# A nanobody against a Tissierellales acyl carrier protein

A tyrosine on a helix of this acyl carrier protein from Tissierellales meets both the framework and a loop of the starting nanobody. More tyrosines, aliphatic side chains and acidic residues lie along the same helical stretch. All structures and binding outcomes here are computed, and none comes from an experiment.

Target: MDKKEIVQSLKKIFSKYFNIDEEFKEENFDKALTGFFSFDYSDLVYLYILIEEIFNITIDGRQLREYRFNTVNGIVKVVMESMPI

Starting nanobody: QVQLQESGGGLVQAGGSLRLSCAASGSTISNYLVGWYRQAPGKEREFVAAIYRIVLIFYADSVKGRFTISRDNAKNTVYLQMNSLKPEDTAVYYCAVDVGRRGANRYWGQGTQVTVSS

Co-folded model of the target and the binder:
């Protein structure tokens, strides 16, 4: 799965589960989910669960301790690093 | 129905340490997001730290490096170790558990007072 495919899957997740459509665009991919996207920490946990389920991956907790999971680009990198191959 | 009880608060001098405990009863909380929040007089309740299982740990910027959240699932308890305490940390500290997806049901404890003297 390449970066473009990961981004398209995330677009569907943000739309379906968080009602985020127009805000999901490249200019906002480095903005904090807990800021610009108004996620609270329970939203981040829910997103984490959805990502592990939908991408069929296990995300290493070490990757998350440095707040990498708090932007769309950070999530893309975490997903790519957690995939086999 | 989960019930939460905080303990470990008190009066401490600046630079000191306290360990807060949040003991849960009525339901196991090991698979739920558990957080610490605080409310100083005249202010809104603010986020301090949260833990999901043992994998996801979050801190407010104001406490990062000084506070440590942890859990003991055998005791159904979550802890907040507070080091290098400052007078600005004075507040009532609450624990909360989010049950259900997206925190649809959040349950709060009654709170414990932390007072940090200069």
């Amino acid at each position: 799965m390449d970066k473009k495919e990961i981004v398209q899957s995330l677009k569907k997740i943000f739309s379906k589960y968080f009602n985020i459509d127009e805000e999901f665009k490249e200019e906002n991919f480095d903005k904090a989910l807990t800021g610009f996207f108004s996620f609270d920490y329970s939203d981040l946990v829910y997103l984490y669960i959805l990502i592990e389920e939908i991408f069929n991956i296990t995300i290493d907790g070490r990757q998350l301790r440095e707040y990498r999971f708090n932007t769309v680009n950070g999530i893309v990198k975490v997903v790519m690093e957690s995939m086999p191959i | 129905q989960v019930q939460l009880q905080e303990s470990g608060g008190g009066l401490v001098q600046a630079g000191g340490s306290l360990r807060l405990s949040c003991a849960a009863s009525g339901s196991t909380i090991s698979n739920y997001l558990v957080g610490w929040y605080r409310q100083a007089p005249g202010k809104e309740r603010e986020f301090v730290a949260a833990i999901y299982r043992i994998v996801l740990i979050f801190y407010a910027d104001s406490v990062k490096g000084r506070f440590t959240i942890s859990r003991d699932n055998a005791k159904n308890t979550v802890y907040l170790q507070m080091n290098s305490l400052k007078p600005e940390d004075t507040a009532v500290y609450y624990c909360a558990v989010d049950v259900g997806r997206r925190g649809a049901n959040r349950y709060w404890g009654q709170g414990t007072q932390v007072t940090v003297s200069s």

Numbering is sequential along each chain and follows no antibody scheme. Mutations are always in the binder, and each design is built on and compared with the best design so far.

## CDR2 and the surface around target Y48

In V55->W/R101->K, the original CDR2 valine touches target G61 and the CDR3 arginine lies against target Y46. The binder is expected to bind about as tightly, so neither mutation is kept. Both replacements retain those partners. Binder R53 gains bonds to target Y48 and E52 while binder L56 loses target V45 and L64, changes that may cancel out.

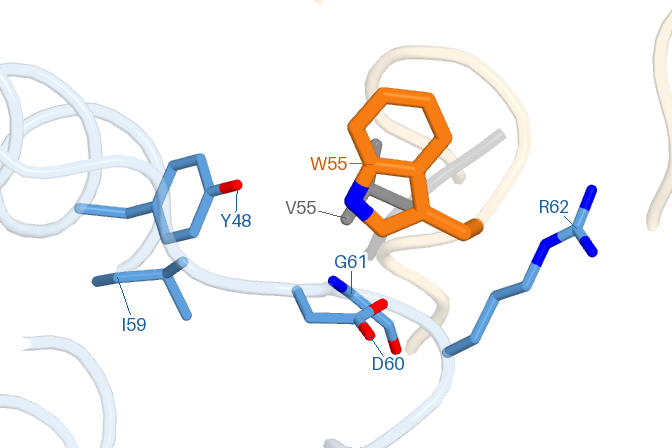
V55->W near target Y48, G61 and R62, with the old side chain gray, the new one orange and target residues blue. Throughout, dashed lines are the polar contacts of just the one model drawn; the description keeps to bonds found in a majority of the models.

V55->W/L56->W changes the same valine and its neighbor, which contacts target V45, Y48 and L64. When this pair is introduced, predicted binding improves, and both are carried forward. W55 spans target Y48, G61 and L64, while W56 adds L44 and F69 to the leucine's partners. The broad rings probably cover this hydrophobic patch more fully.

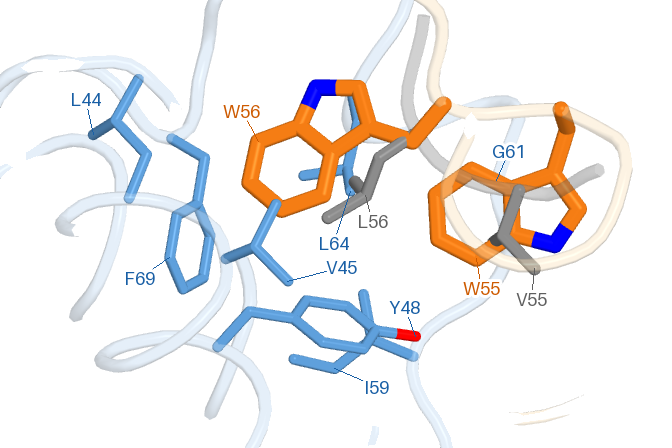
V55->W/L56->W with target L44, V45, Y48, G61, L64 and F69.

Y52->K replaces a CDR2 ring resting on target V45, Y48 and I49. With lysine here, the forecast is that binding will weaken greatly, and the mutation is dropped. The binder cannot be placed reliably, plausibly because a flexible, charged chain suits this nonpolar surface poorly.

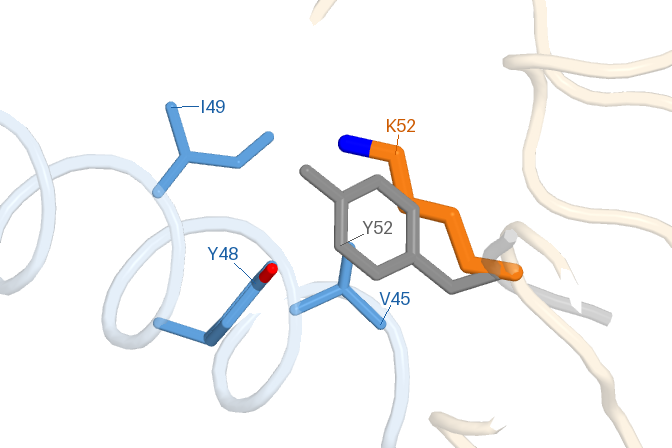
Y52->K beside target V45, Y48 and I49.

Y52->R/R53->L changes that tyrosine along with the arginine that hydrogen-bonds to target Y48. Modelled engagement of the target wanes sharply, and the pair is discarded. No dependable complex emerges, and losing either the ring or the hydrogen bond could be responsible.

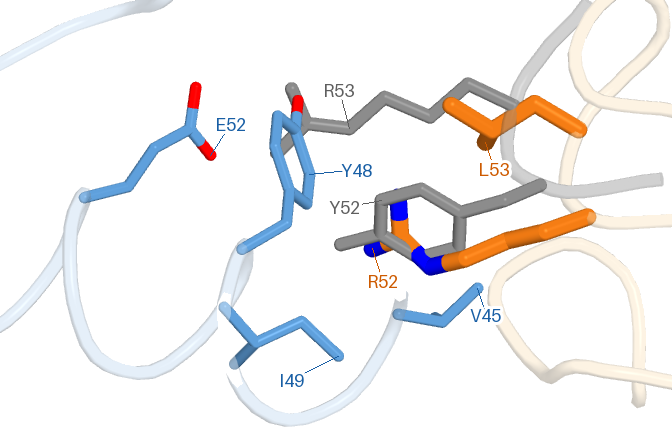
Y52->R/R53->L with target V45, Y48, I49 and E52.

## CDR1, CDR3 and target Y41 to Y46

L33->V/D98->E alters a CDR1 leucine contacting target S42 and V45 and a CDR3 aspartate that grazes S42. Predicted affinity turns out lower, so both original residues stay. V33 touches target Y41 and V45, and E98 hydrogen-bonds to Y41. That bond may not make up for a smaller side chain at 33, though the two effects cannot be separated.

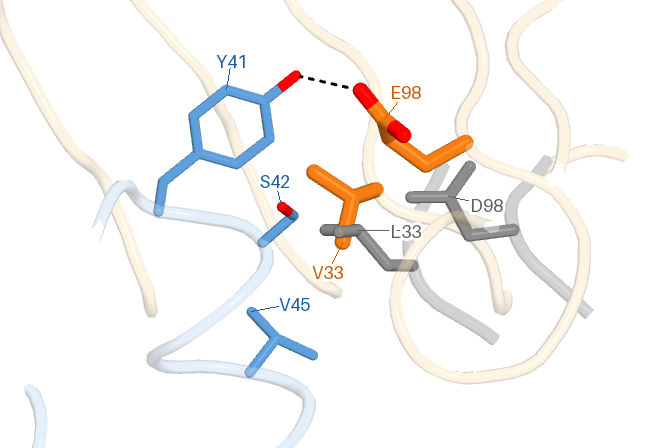
L33->V/D98->E near target Y41, S42 and V45.

In R101->K/A104->R, the outgoing arginine lies against target Y17 and Y46, and the alanine has no lasting contact. Were the binder to take on both, the computed result would be better binding, and this becomes the best design so far. K101 forms a salt bridge with target E53. R104 leans on target Y46 and takes over the bridge to D43 from binder R102. The positive charges now seem better placed to serve both acids.

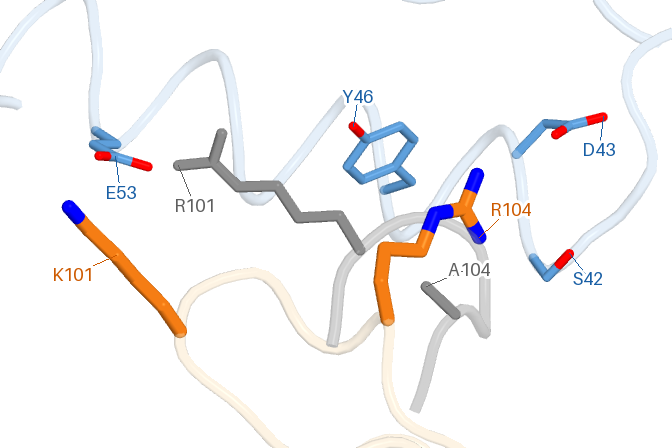
R101->K/A104->R with target S42, D43, Y46 and E53, the old binder laid onto the new pose.

K101->P/R104->E replaces the residues bridging to target E53 and D43. The binder is expected to bind less tightly, so K101 and R104 remain. P101 touches target Y46, E104 finds no stable partner, and binder R102 returns to D43. Two positive charges give way to one negative charge, which likely fits this acidic area badly.

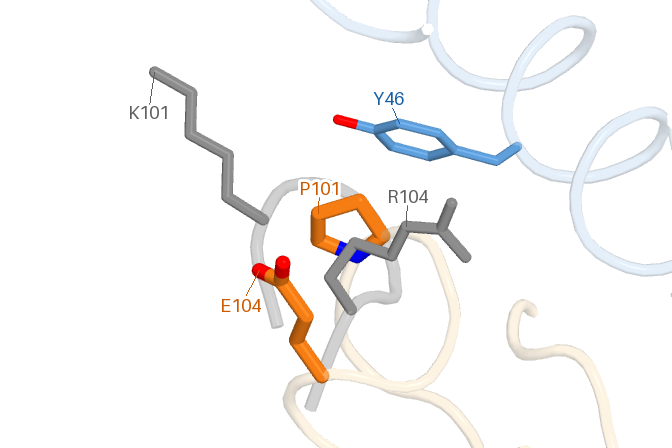
K101->P/R104->E near target Y46, the old binder laid onto the new pose.

## The hydrophobic face under CDR2

Y52->I puts a branched aliphatic residue where the ring meets target V45, Y48 and I49. Predicted binding declines steeply, and the tyrosine stays. The model finds no convincing arrangement, suggesting that hydrophobicity alone cannot replace the ring's shape.

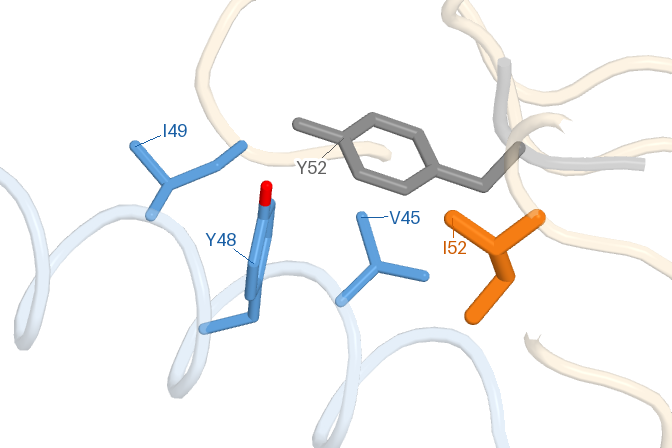
Y52->I beside target V45, Y48 and I49.

W56->L/N105->L changes the tryptophan covering target L44, V45, Y48, L64 and F69, plus a CDR3 asparagine without a regular partner. The prediction is that binding will weaken drastically, so the pair is set aside. The binder's placement becomes uncertain. Reduced coverage may contribute, but the starting design binds in the model with L56, so the reversal alone may not explain this.

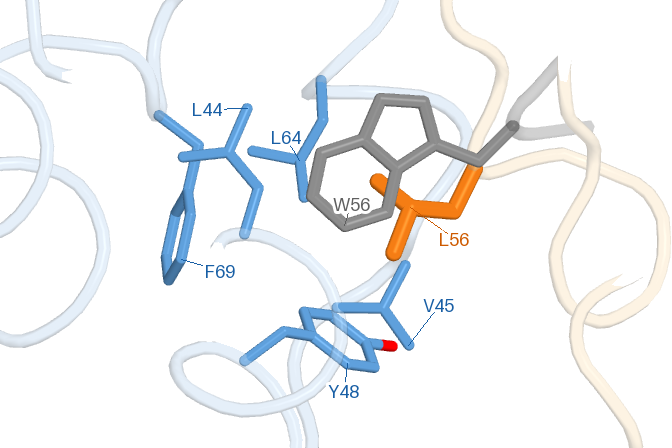
W56->L with target L44, V45, Y48, L64 and F69.

F58->W enlarges a CDR2 ring lying against target Y41 and V45. Computed engagement persists essentially unchanged, and the mutation is not adopted. W58 has the same partners, and binder R102 picks up target I49. Either ring appears to fit.

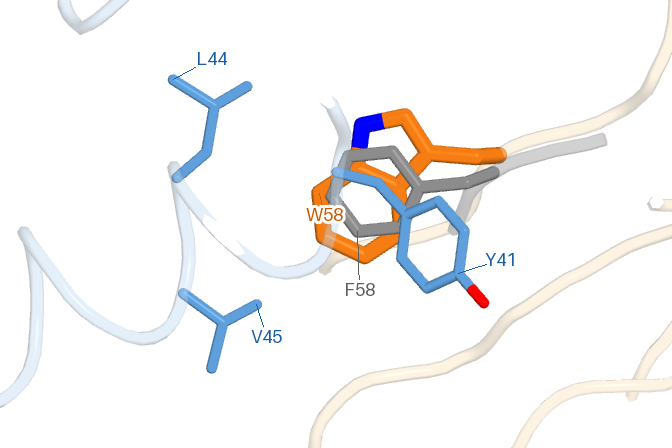
F58->W near target Y41, L44 and V45.

Y52->L/R53->F replaces the ring over target V45, Y48 and I49 and an arginine now bonded to both Y48 and E52. Predicted affinity turns out far lower, and neither mutation is retained. No trustworthy binding geometry results. An aromatic residue next door seemingly cannot stand in for one at 52, although losing the arginine's bonds may also matter.

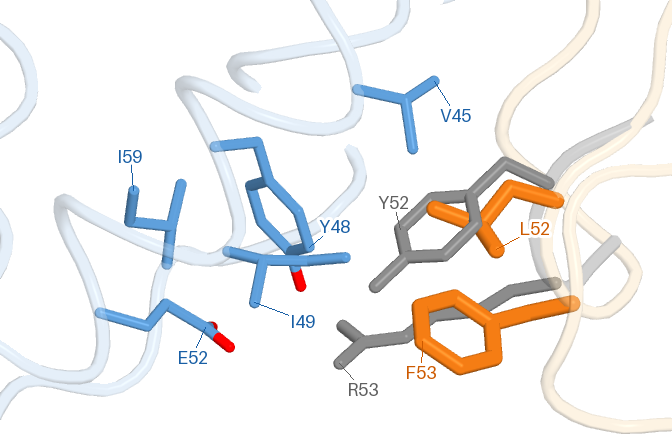
Y52->L/R53->F with target V45, Y48, I49 and E52.

## The loops on either side of the target helix

G103->P changes a CDR3 glycine that makes no consistent contact. The computed result is an improvement in binding, and the proline is carried forward. It only brushes target Y46, but the backbone of binder K101 gains a hydrogen bond to that tyrosine. Proline restricts backbone motion and may hold the loop in a useful shape.

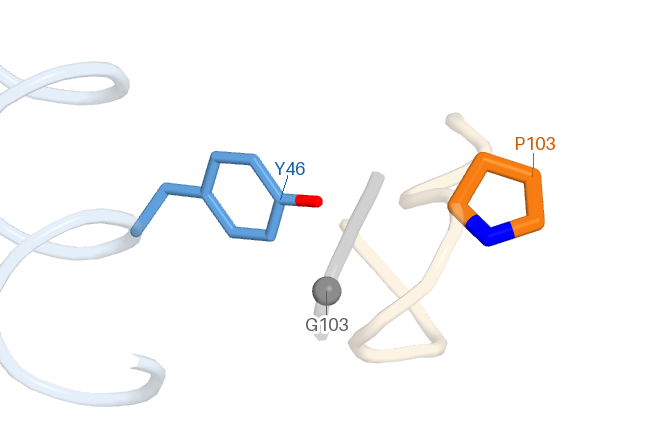
G103->P near target Y46, the old binder laid onto the new pose.

Y52->F/F58->W swaps the ring on target V45, Y48 and I49 and the ring on Y41 and V45. The binder is expected to bind more tightly, making this the best design so far. Both positions keep their partners, so the contacts do not explain the gain. Since F58->W alone made little predicted difference earlier, removing the hydroxyl at 52 may help, though the rings could act together.

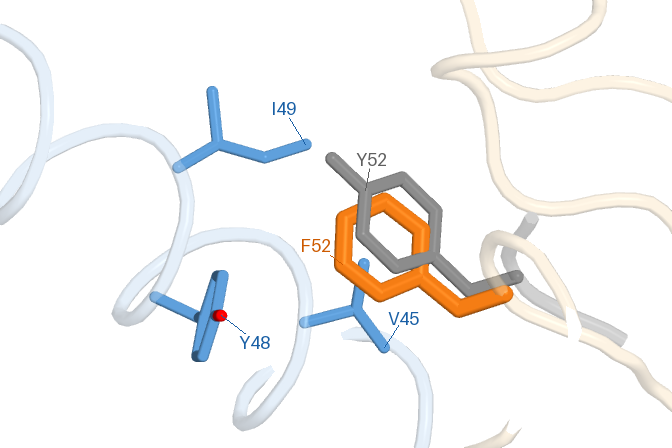
Y52->F beside target V45, Y48 and I49.

R104->T/R106->G removes two CDR3 arginines. R104 bonds to target S42 and D43 and rests on Y46, whereas R106 only skims Y41 and S42. Predicted binding declines severely, so both arginines stay. Neither replacement holds a contact. Binder K101 also loses target Y46 and I49, and binder R102 loses its hydrogen bond to Y17, suggesting that the wider loop has lost an anchor.

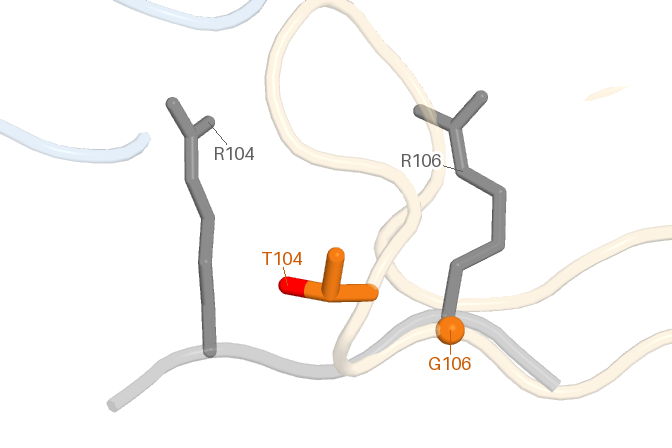
R104->T/R106->G, the old binder laid onto the new pose, with no target residue close enough to draw.

L33->E/F52->I changes the leucine against target Y41, S42 and V45 and the ring against V45, Y48 and I49. The model indicates that binding will weaken greatly, and the pair is dropped. It cannot settle on a complex. Isoleucine at 52 had this effect alone earlier, so any cost of the charge at 33 is unresolved.

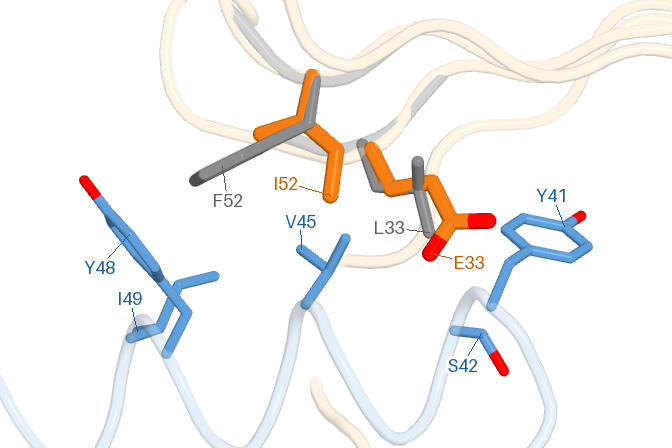
L33->E/F52->I with target Y41, S42, V45, Y48 and I49, the variant laid onto the earlier design's pose.

I54->D/N105->H changes a CDR2 and a CDR3 residue, neither in sustained contact with the target. Modelled engagement stays about level, and the pair is not kept. D54 forms a salt bridge with target R62, while H105 remains unengaged. Binder K101 gains a bridge to target E53, and binder R104 loses a hydrogen bond to S42. Exposed salt bridges compete with water, which may explain the lack of net gain.

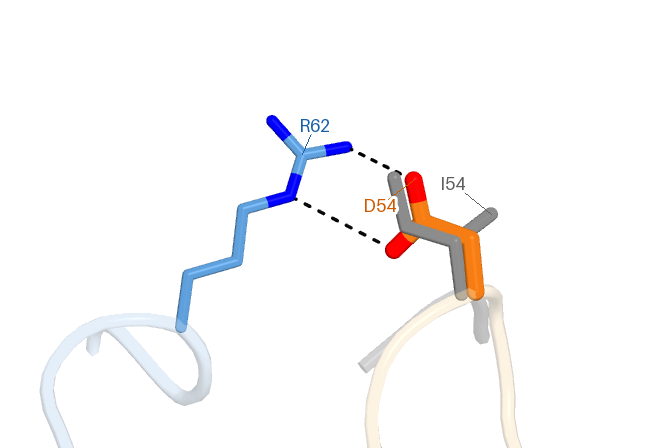
I54->D beside target R62.

## The whole interface

The best design overall carries Y52->F/V55->W/L56->W/F58->W/R101->K/G103->P/A104->R. It is predicted to bind far better than the starting nanobody, and its interface is modelled with confidence.

Final nanobody: QVQLQESGGGLVQAGGSLRLSCAASGSTISNYLVGWYRQAPGKEREFVAAIFRIWWIWYADSVKGRFTISRDNAKNTVYLQMNSLKPEDTAVYYCAVDVGKRPRNRYWGQGTQVTVSS

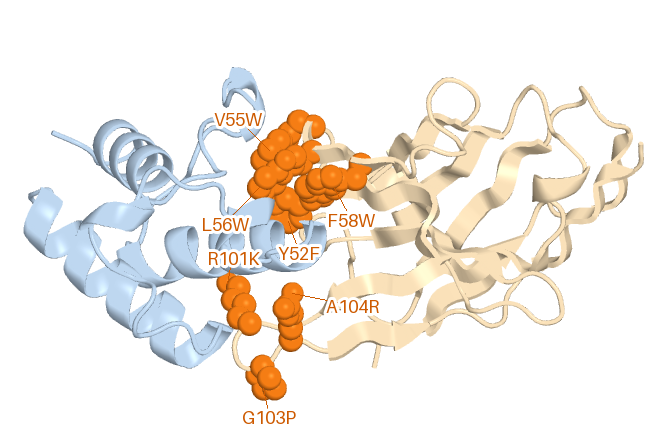
The final complex, with the target pale blue, the binder pale orange and side chains that differ from the start as orange spheres.

The predictions favor aromatic CDR2 residues over the target's hydrophobic face. Binder position 52 wants a six-membered ring against target V45, Y48 and I49, with phenylalanine in the best design. Tryptophans at 55 and 56 extend coverage to target L44, G61 and F69, and either phenylalanine or tryptophan serves at 58. Binder L33, Y37, F47 and A50 gather around target Y41.

At the polar edges, the predictions favor positive side chains: binder R53 toward target E52, R102 toward Y17 and E53, and R104 toward S42 and D43. Binder K101 contacts target Y46 and I49, and proline at 103 probably steadies this loop. The predictions argue against charged or aliphatic residues at 52, stripping positive charge from CDR3, and assuming that an extra salt bridge means tighter binding.